The starting design was an antibody Fv set against a bacterial Pleckstrin homology domain-containing protein, which it gripped with the three CDR loops of its heavy chain.

Target sequence: MEAAQIAEWMFIEEVPIPEDVMALLVPGEQAVVAFKTFRDSAIFTTKRLIMRDAQGLRGKKVEVYSLPYSSINMWSTENAGTLDFNAEIELWTRAGKIKVKIGRGLDVRRIDSLIAHSVLGG

Starting design: VH: QVQLVQSGAEVKKPGASVKVSCKASGYFFLYYPMNWMRQAPGQGLEWMGWIDPLMGETTYADKFQGRVTFTLDTSISTAYMELSRLRSDDTAVYYCARAFFSGFSVYLDYWGQGTLVTVSS VL: DVVMTQSPLSLPVTLGQPASISCRSSQSLLLSDGKNSLHWYLQKPGQSPQLLIYLASNRDSGVPDRFSGSGSGTDFTLKISRVEAEDVGVYYCMQSFTSRHTFGQGTKLEIK

Predicted complex (target, then binder):
Amino acid sequence: MEAAQIAEWMFIEEVPIPEDVMALLVPGEQAVVAFKTFRDSAIFTTKRLIMRDAQGLRGKKVEVYSLPYSSINMWSTENAGTLDFNAEIELWTRAGKIKVKIGRGLDVRRIDSLIAHSVLGG
Amino acid sequence: QVQLVQSGAEVKKPGASVKVSCKASGYFFLYYPMNWMRQAPGQGLEWMGWIDPLMGETTYADKFQGRVTFTLDTSISTAYMELSRLRSDDTAVYYCARAFFSGFSVYLDYWGQGTLVTVSS
Amino acid sequence: DVVMTQSPLSLPVTLGQPASISCRSSQSLLLSDGKNSLHWYLQKPGQSPQLLIYLASNRDSGVPDRFSGSGSGTDFTLKISRVEAEDVGVYYCMQSFTSRHTFGQGTKLEIK
Repeated sequence: MEAAQIAEWMFIEEVPIPEDVMALLVPGEQAVVAFKTFRDSAIFTTKRLIMRDAQGLRGKKVEVYSLPYSSINMWSTENAGTLDFNAEIELWTRAGKIKVKIGRGLDVRRIDSLIAHSVLGG
Repeated sequence: QVQLVQSGAEVKKPGASVKVSCKASGYFFLYYPMNWMRQAPGQGLEWMGWIDPLMGETTYADKFQGRVTFTLDTSISTAYMELSRLRSDDTAVYYCARAFFSGFSVYLDYWGQGTLVTVSS
Repeated sequence: DVVMTQSPLSLPVTLGQPASISCRSSQSLLLSDGKNSLHWYLQKPGQSPQLLIYLASNRDSGVPDRFSGSGSGTDFTLKISRVEAEDVGVYYCMQSFTSRHTFGQGTKLEIK
């Protein structure tokens, strides 16, 4: 199965949920966990994966991408075993593939379970 | 604002069981493991174990293996610790605390207020 | 289980003077990423324990900079540069290197 890769992200470490994320949430939506990325952060909520991409002078321009869990058709996890990261997760969406590399300081089993609970659970 | 609110004080006879509740609010309950500790009067902190709702795993300290059971009711964001075959030296304040993962480590960032359990004949 | 040994167990200190608390583990707490799985908690009189220092040397949010943690492997130290009245309580180190966490015995800090 081949789909065009539309994004690549790397989760480096778990961080406290950024305070300004709360303003992005809709009624009934809760923030679950946040990860530092090279581009800024990724936040799992009860409804979507929010990916923040800091750009511009001193990071003053931040693009915010939202991936609803309902748009994920399939995901895969592959142990990479490299010096830089320990695993890759691919999210297959209606728009294409999103690759997520999992840093060596993170437990890929926990992230896979989080995705499973997000996509399959309620 | 993360908050852990525990059930009230209990008085039990030797041989009985006790079940302490810990109700969580202000965070997503299922992601963060819950730890249980106790502290006998005038004594230090003692780790009893933890339950991880995300991974479905439970670990008990050796001292309590076979006597303690951790459970969850996720619909009300509540963790429970049940200790059976109580003895007088189980008299202690029991605490719940939330785990936060940082890299390959974990630390306890928020604690409940404590529940005094007194075991006397 | 990993044994955590604190010294001293009782620490009377003159207000405004420094304090130092030692914590030793029966095995190395050094993780593969170079961090140490050793944390410090303070239990003030009549209160629940609260996180003070995590990963040996990082202050939790809101902890004054007069508190500092150091050490690696098996030997760790918590220092207070100038003790204040609000610092009274029992200090605990905790290891989470193994899945079965353990605490030190506690160090009771008092103003003499």

All structures and outcomes here are computational predictions, and none was measured. Antibody residues are marked HC (heavy chain) or LC (light chain) and numbered sequentially along each chain.

In CDR-H1, HC Phe28 rested on target Val32 and Thr46. HC Tyr31 nestled among target Glu14, Val32, Val33 and Leu114, while HC Tyr32 hydrogen-bonded to the target's backbone. CDR-H2 lay along a target helix, with HC Leu54 and HC Met55 against its surface and salt bridges joining HC Asp52 to target Arg110 and HC Glu57 to target Arg109. From CDR-H3, HC Phe101 reached target Arg110 and HC Phe104 met target Gly105. Each variant was made from, and compared with, the best design so far, called the parent.

## Variant 1: HC Phe28Thr

HC Phe28Thr scored far below the parent. Phenylalanine had covered target Val32 and Thr46, and the short, polar threonine probably could not replace that surface. The variant had no reliable pose from which to read new contacts.

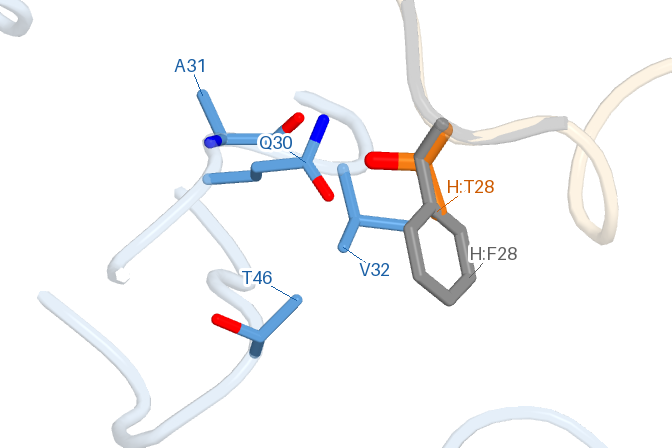
HC Phe28Thr laid onto the parent's pose near target Val32 and Thr46, with the old side chain gray, the new one orange and target residues blue. Throughout, dashed lines are the polar contacts of just the one model drawn; a bond that most other predictions lack is treated as absent in the text.

## Variant 2: HC Phe28Ile + Thr58Gln + Phe101Gln

The predicted effect of HC Phe28Ile + Thr58Gln + Phe101Gln was strongly negative, and the antibody's placement became uncertain. One ring was lost from target Val32 and Thr46, and another from target Arg110, whereas HC Thr58 had made no lasting contact. Lost packing is a plausible cause, but no single substitution can be blamed.

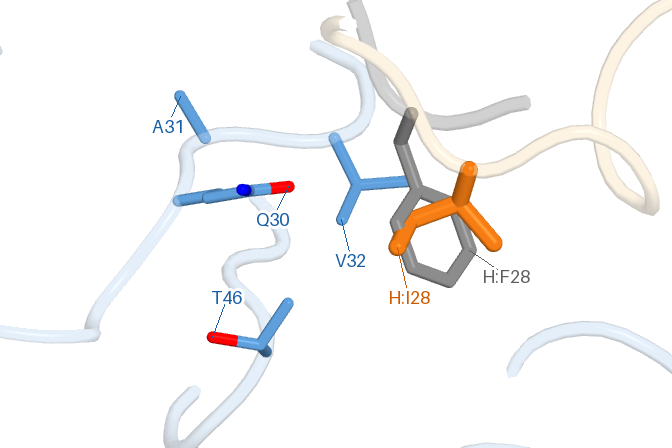
HC Phe28Ile beside target Gln30, Val32 and Thr46.

## Variant 3: HC Tyr31Arg

With HC Tyr31Arg, the modelled interface deteriorated sharply, leaving no trustworthy pose. Tyrosine had hydrogen-bonded to target Glu14 and fitted against target Val32, Val33 and Leu114. Arginine could in principle pair with the glutamate, but its charge likely sat poorly on a hydrophobic patch next to target Arg110.

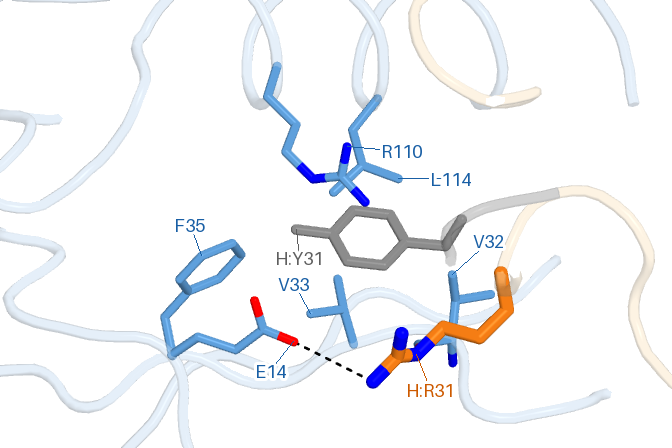
HC Tyr31Arg among target Glu14, Val32, Val33, Arg110 and Leu114.

## Variant 4: HC Tyr32Leu

HC Tyr32Leu was predicted to be harmful. Lacking a hydroxyl, leucine gave up the hydrogen bond to the backbone of target Val32 and only grazed target Arg110. The salt bridge from HC Glu57 to target Arg109 also disappeared. A new backbone hydrogen bond between HC Leu54 and target Ser113 apparently did not compensate.

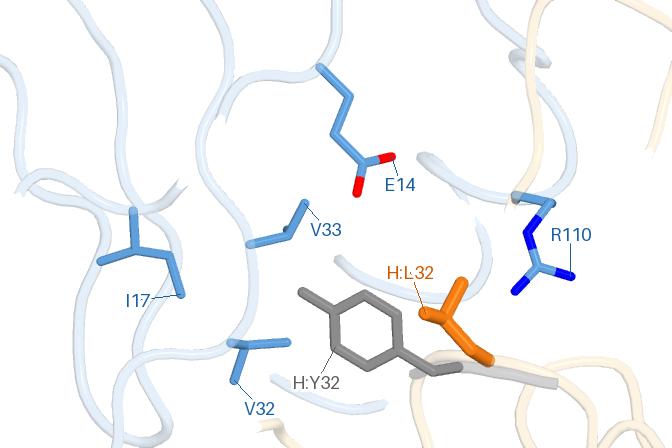
HC Tyr32Leu near target Glu14, Val32 and Arg110.

## Variant 5: HC Phe28His + LC Lys35Ile + LC Ser37Gln

The combination HC Phe28His + LC Lys35Ile + LC Ser37Gln scored far below the parent. Only HC Phe28 had been in steady contact, with target Val32 and Thr46. The variant could not be placed with confidence, so contacts cannot tell whether the smaller ring or an indirect light-chain effect was responsible.

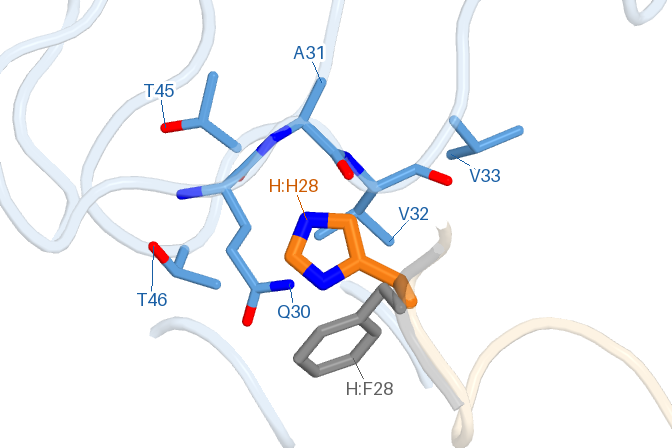
HC Phe28His laid onto the parent's pose near target Gln30, Val32 and Thr46.

## Variant 6: HC Asp52Tyr + Phe100Tyr + Gly103Asn

HC Asp52Tyr + Phe100Tyr + Gly103Asn was predicted to be very harmful, and gave no dependable pose. It removed the charge that had paired with target Arg110 and altered two residues that had brushed target Glu14 and Gly105. All three replacements were larger, so crowding may have contributed.

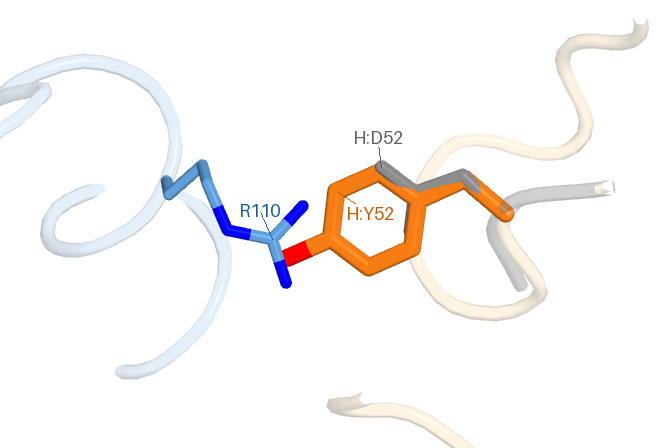
HC Asp52Tyr laid onto the parent's pose beside target Arg110.

## Variant 7: HC Tyr32Thr

HC Tyr32Thr had a negative predicted effect. Threonine made no stable contact, and HC Glu57 again lost its salt bridge to target Arg109. Together with the leucine result, this suggests that the position needs a hydroxyl held far enough out to reach the backbone of target Val32.

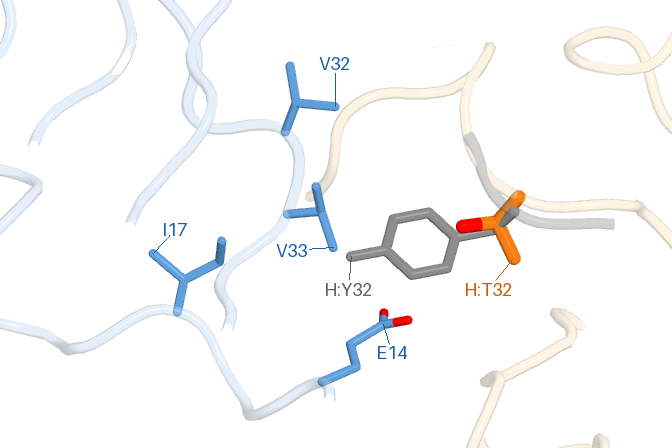
HC Tyr32Thr near target Glu14, Ile17, Val32 and Val33.

## Variant 8: LC Asp33His

The modelled interface improved with LC Asp33His, and this variant became the parent. Aspartate had made no steady contact, whereas histidine settled against target Gly105, and HC Phe104 gained packing on target Leu106. Glycine leaves the backbone exposed, which may suit a flat ring better than a small, strongly hydrated carboxylate.

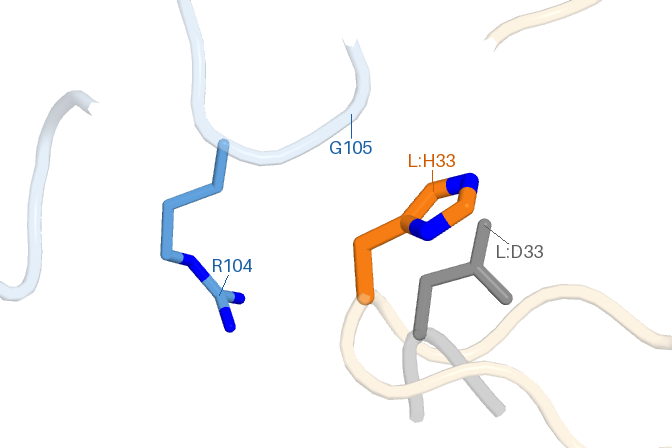
LC Asp33His beside target Arg104 and Gly105.

## Variant 9: HC Phe28His + Leu30Phe + Phe104Arg

HC Phe28His + Leu30Phe + Phe104Arg was predicted to be harmless but no real gain, so the parent stayed. HC His28 kept target Val32 and traded target Thr46 for Gln30, while HC Phe30 newly reached target His117. HC Arg104 hydrogen-bonded to the backbone of target Gly105 and Leu106 but lost the packing on target Asp107. Gains and losses may have cancelled.

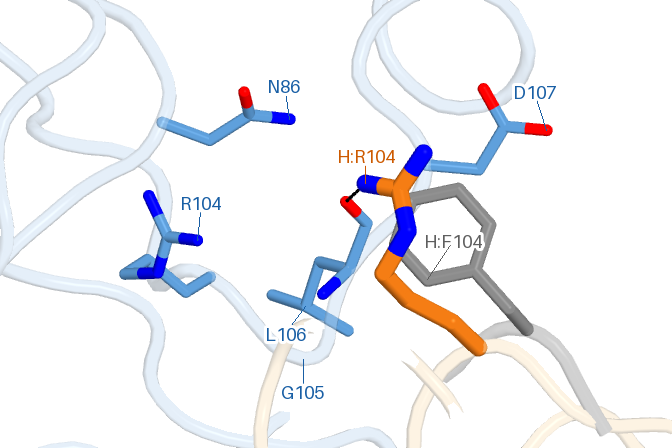
HC Phe104Arg beside target Gly105, Leu106 and Asp107.

## Variant 10: HC Tyr27Gly + Phe28Tyr + Gly103Tyr

HC Tyr27Gly + Phe28Tyr + Gly103Tyr scored below the parent. HC Gly27 lost a backbone hydrogen bond to target Gln30, and HC Tyr28 held target Val32 but not Thr46. HC Tyr103 gained packing and a backbone hydrogen bond at target Gly105, but LC His33 lost its contact there. The hydrogen bond to target Glu14 passed from HC Tyr31 to HC Tyr32. The flexible glycine may have loosened CDR-H1, though it was not tested alone.

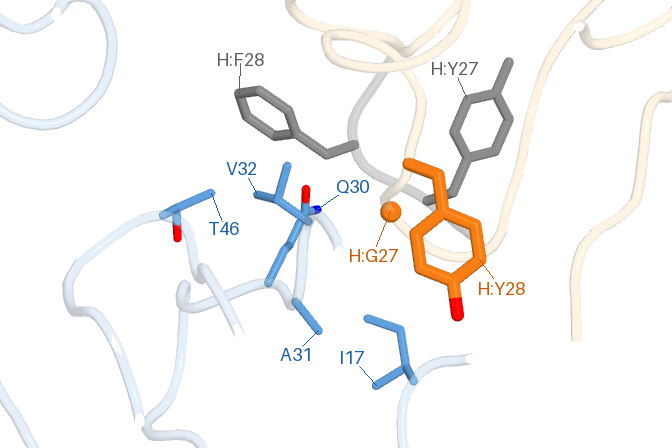
HC Tyr27Gly + Phe28Tyr near target Gln30, Val32 and Thr46.

## Variant 11: HC Leu30Phe + Phe101Asn + Val106Ala

HC Leu30Phe + Phe101Asn + Val106Ala was predicted to be helpful, and all three substitutions were carried forward. HC Phe30 lay against target His117, which leucine had not engaged. HC Asn101 only skimmed target Glu14 and Arg110, replacing a ring that had leaned on the arginine, and HC position 106 had no steady contact before or after. The new ring-to-ring contact is an appealing explanation, but it also appeared in variant 9 without a net gain.

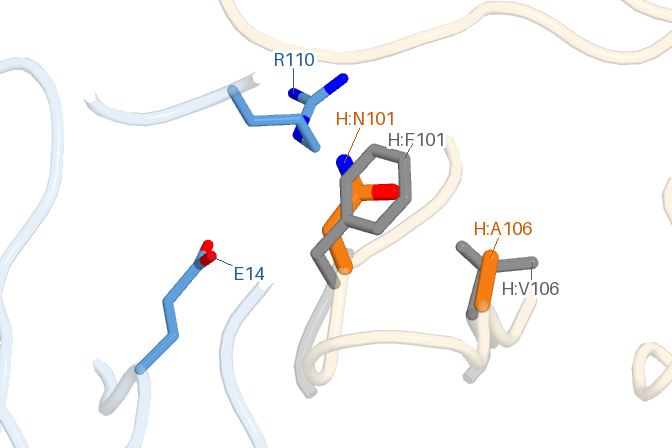
HC Phe101Asn + Val106Ala with target Glu14 and Arg110.

## Variant 12: HC Tyr31Thr

The modelled interface deteriorated with HC Tyr31Thr. Threonine kept the backbone hydrogen bond to target Arg110 and the packing on target Val32, but lost target Glu14, Val33 and Leu114. Neighbouring HC Tyr32 also lost its hydrogen bond. Since arginine had fared badly too, this site seems to prefer a broad, uncharged ring.

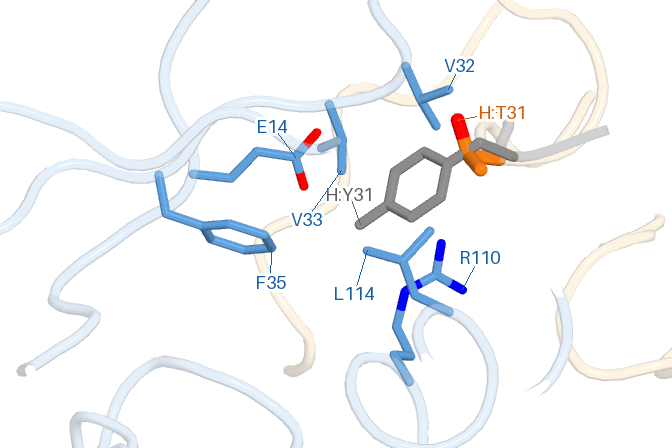
HC Tyr31Thr among target Glu14, Val32, Val33, Arg110 and Leu114.

## Variant 13: HC Phe28His + Phe29Leu + Gly103Ser

HC Phe28His + Phe29Leu + Gly103Ser scored about level with the parent and was not kept. HC His28 retained target Gln30 and Val32 but released target Thr46 and His117, while HC position 29 still made no steady contact. HC Ser103 formed a backbone-to-backbone hydrogen bond with target Gly105, perhaps offsetting those losses and the separation of HC Tyr31 from target Glu14.

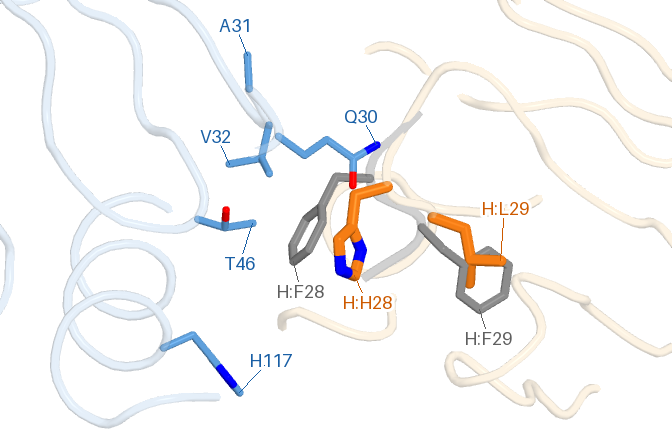
HC Phe28His + Phe29Leu near target Gln30, Val32, Thr46 and His117.

## Variant 14: HC Phe28His + Phe29Leu + Pro53Lys

The predicted effect of HC Phe28His + Phe29Leu + Pro53Lys was positive, and the set was kept. HC His28 again held only target Gln30 and Val32, and the other two positions remained without steady contacts. HC Tyr31 lost target Glu14, and HC Asp52 lost its salt bridge to target Arg110, so the contacts do not explain the gain. Replacing proline may have let CDR-H2 settle differently, but variant 13 also differed at HC position 103, so that substitution was not isolated.

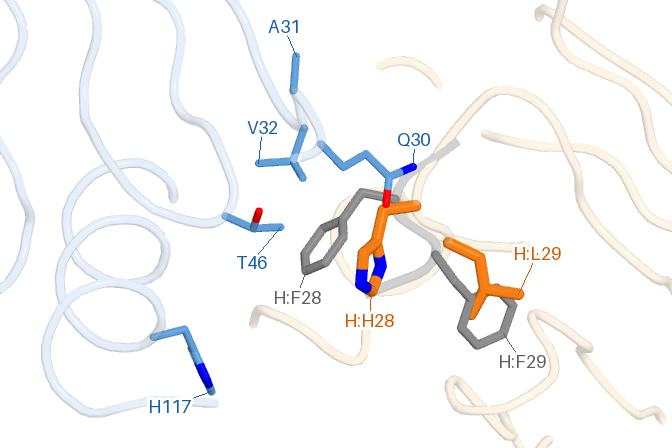
HC Phe28His + Phe29Leu with target Gln30, Val32, Thr46 and His117.

## What this target wants from a binder

Variant 14 was the best design, scoring far above the start with a confidently predicted interface. It carried HC Phe28His + Phe29Leu + Leu30Phe + Pro53Lys + Phe101Asn + Val106Ala, along with LC Asp33His.

Final design: VH: QVQLVQSGAEVKKPGASVKVSCKASGYHLFYYPMNWMRQAPGQGLEWMGWIDKLMGETTYADKFQGRVTFTLDTSISTAYMELSRLRSDDTAVYYCARAFNSGFSAYLDYWGQGTLVTVSS VL: DVVMTQSPLSLPVTLGQPASISCRSSQSLLLSHGKNSLHWYLQKPGQSPQLLIYLASNRDSGVPDRFSGSGSGTDFTLKISRVEAEDVGVYYCMQSFTSRHTFGQGTKLEIK

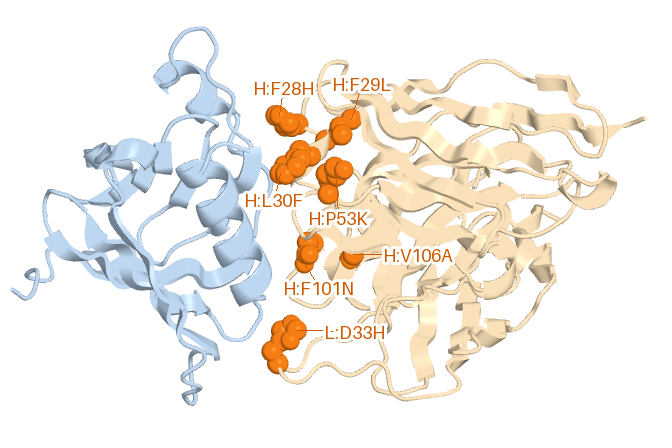
The final complex, with the target pale blue, the antibody pale orange and side chains that differ from the start as orange spheres.

The predictions favor an aromatic CDR-H1, with HC Tyr31 covering target Val32, Val33 and Leu114 and HC Tyr32 bonding to the backbone of target Val32. Beside them, the leading designs had phenylalanine or histidine at HC position 28, and the best placed HC Phe30 on target His117.

Along the target helix, the favored design kept the hydrophobic HC Leu54 and HC Met55, with acidic HC Glu57 facing target Arg109. Elsewhere it used rings against target loops: HC Phe100 on the stretch from Glu14 to Pro16, and HC Phe104 and LC His33 on the stretch from Arg104 to Asp107. That histidine was the only substitution predicted to help on its own.

The predictions argue against threonine at HC positions 28, 31 and 32, arginine at HC position 31 and leucine at HC position 32. Rings at HC positions 101 and 104 appeared more replaceable, at least alongside other substitutions, so the CDR-H1 rings are the ones to protect first.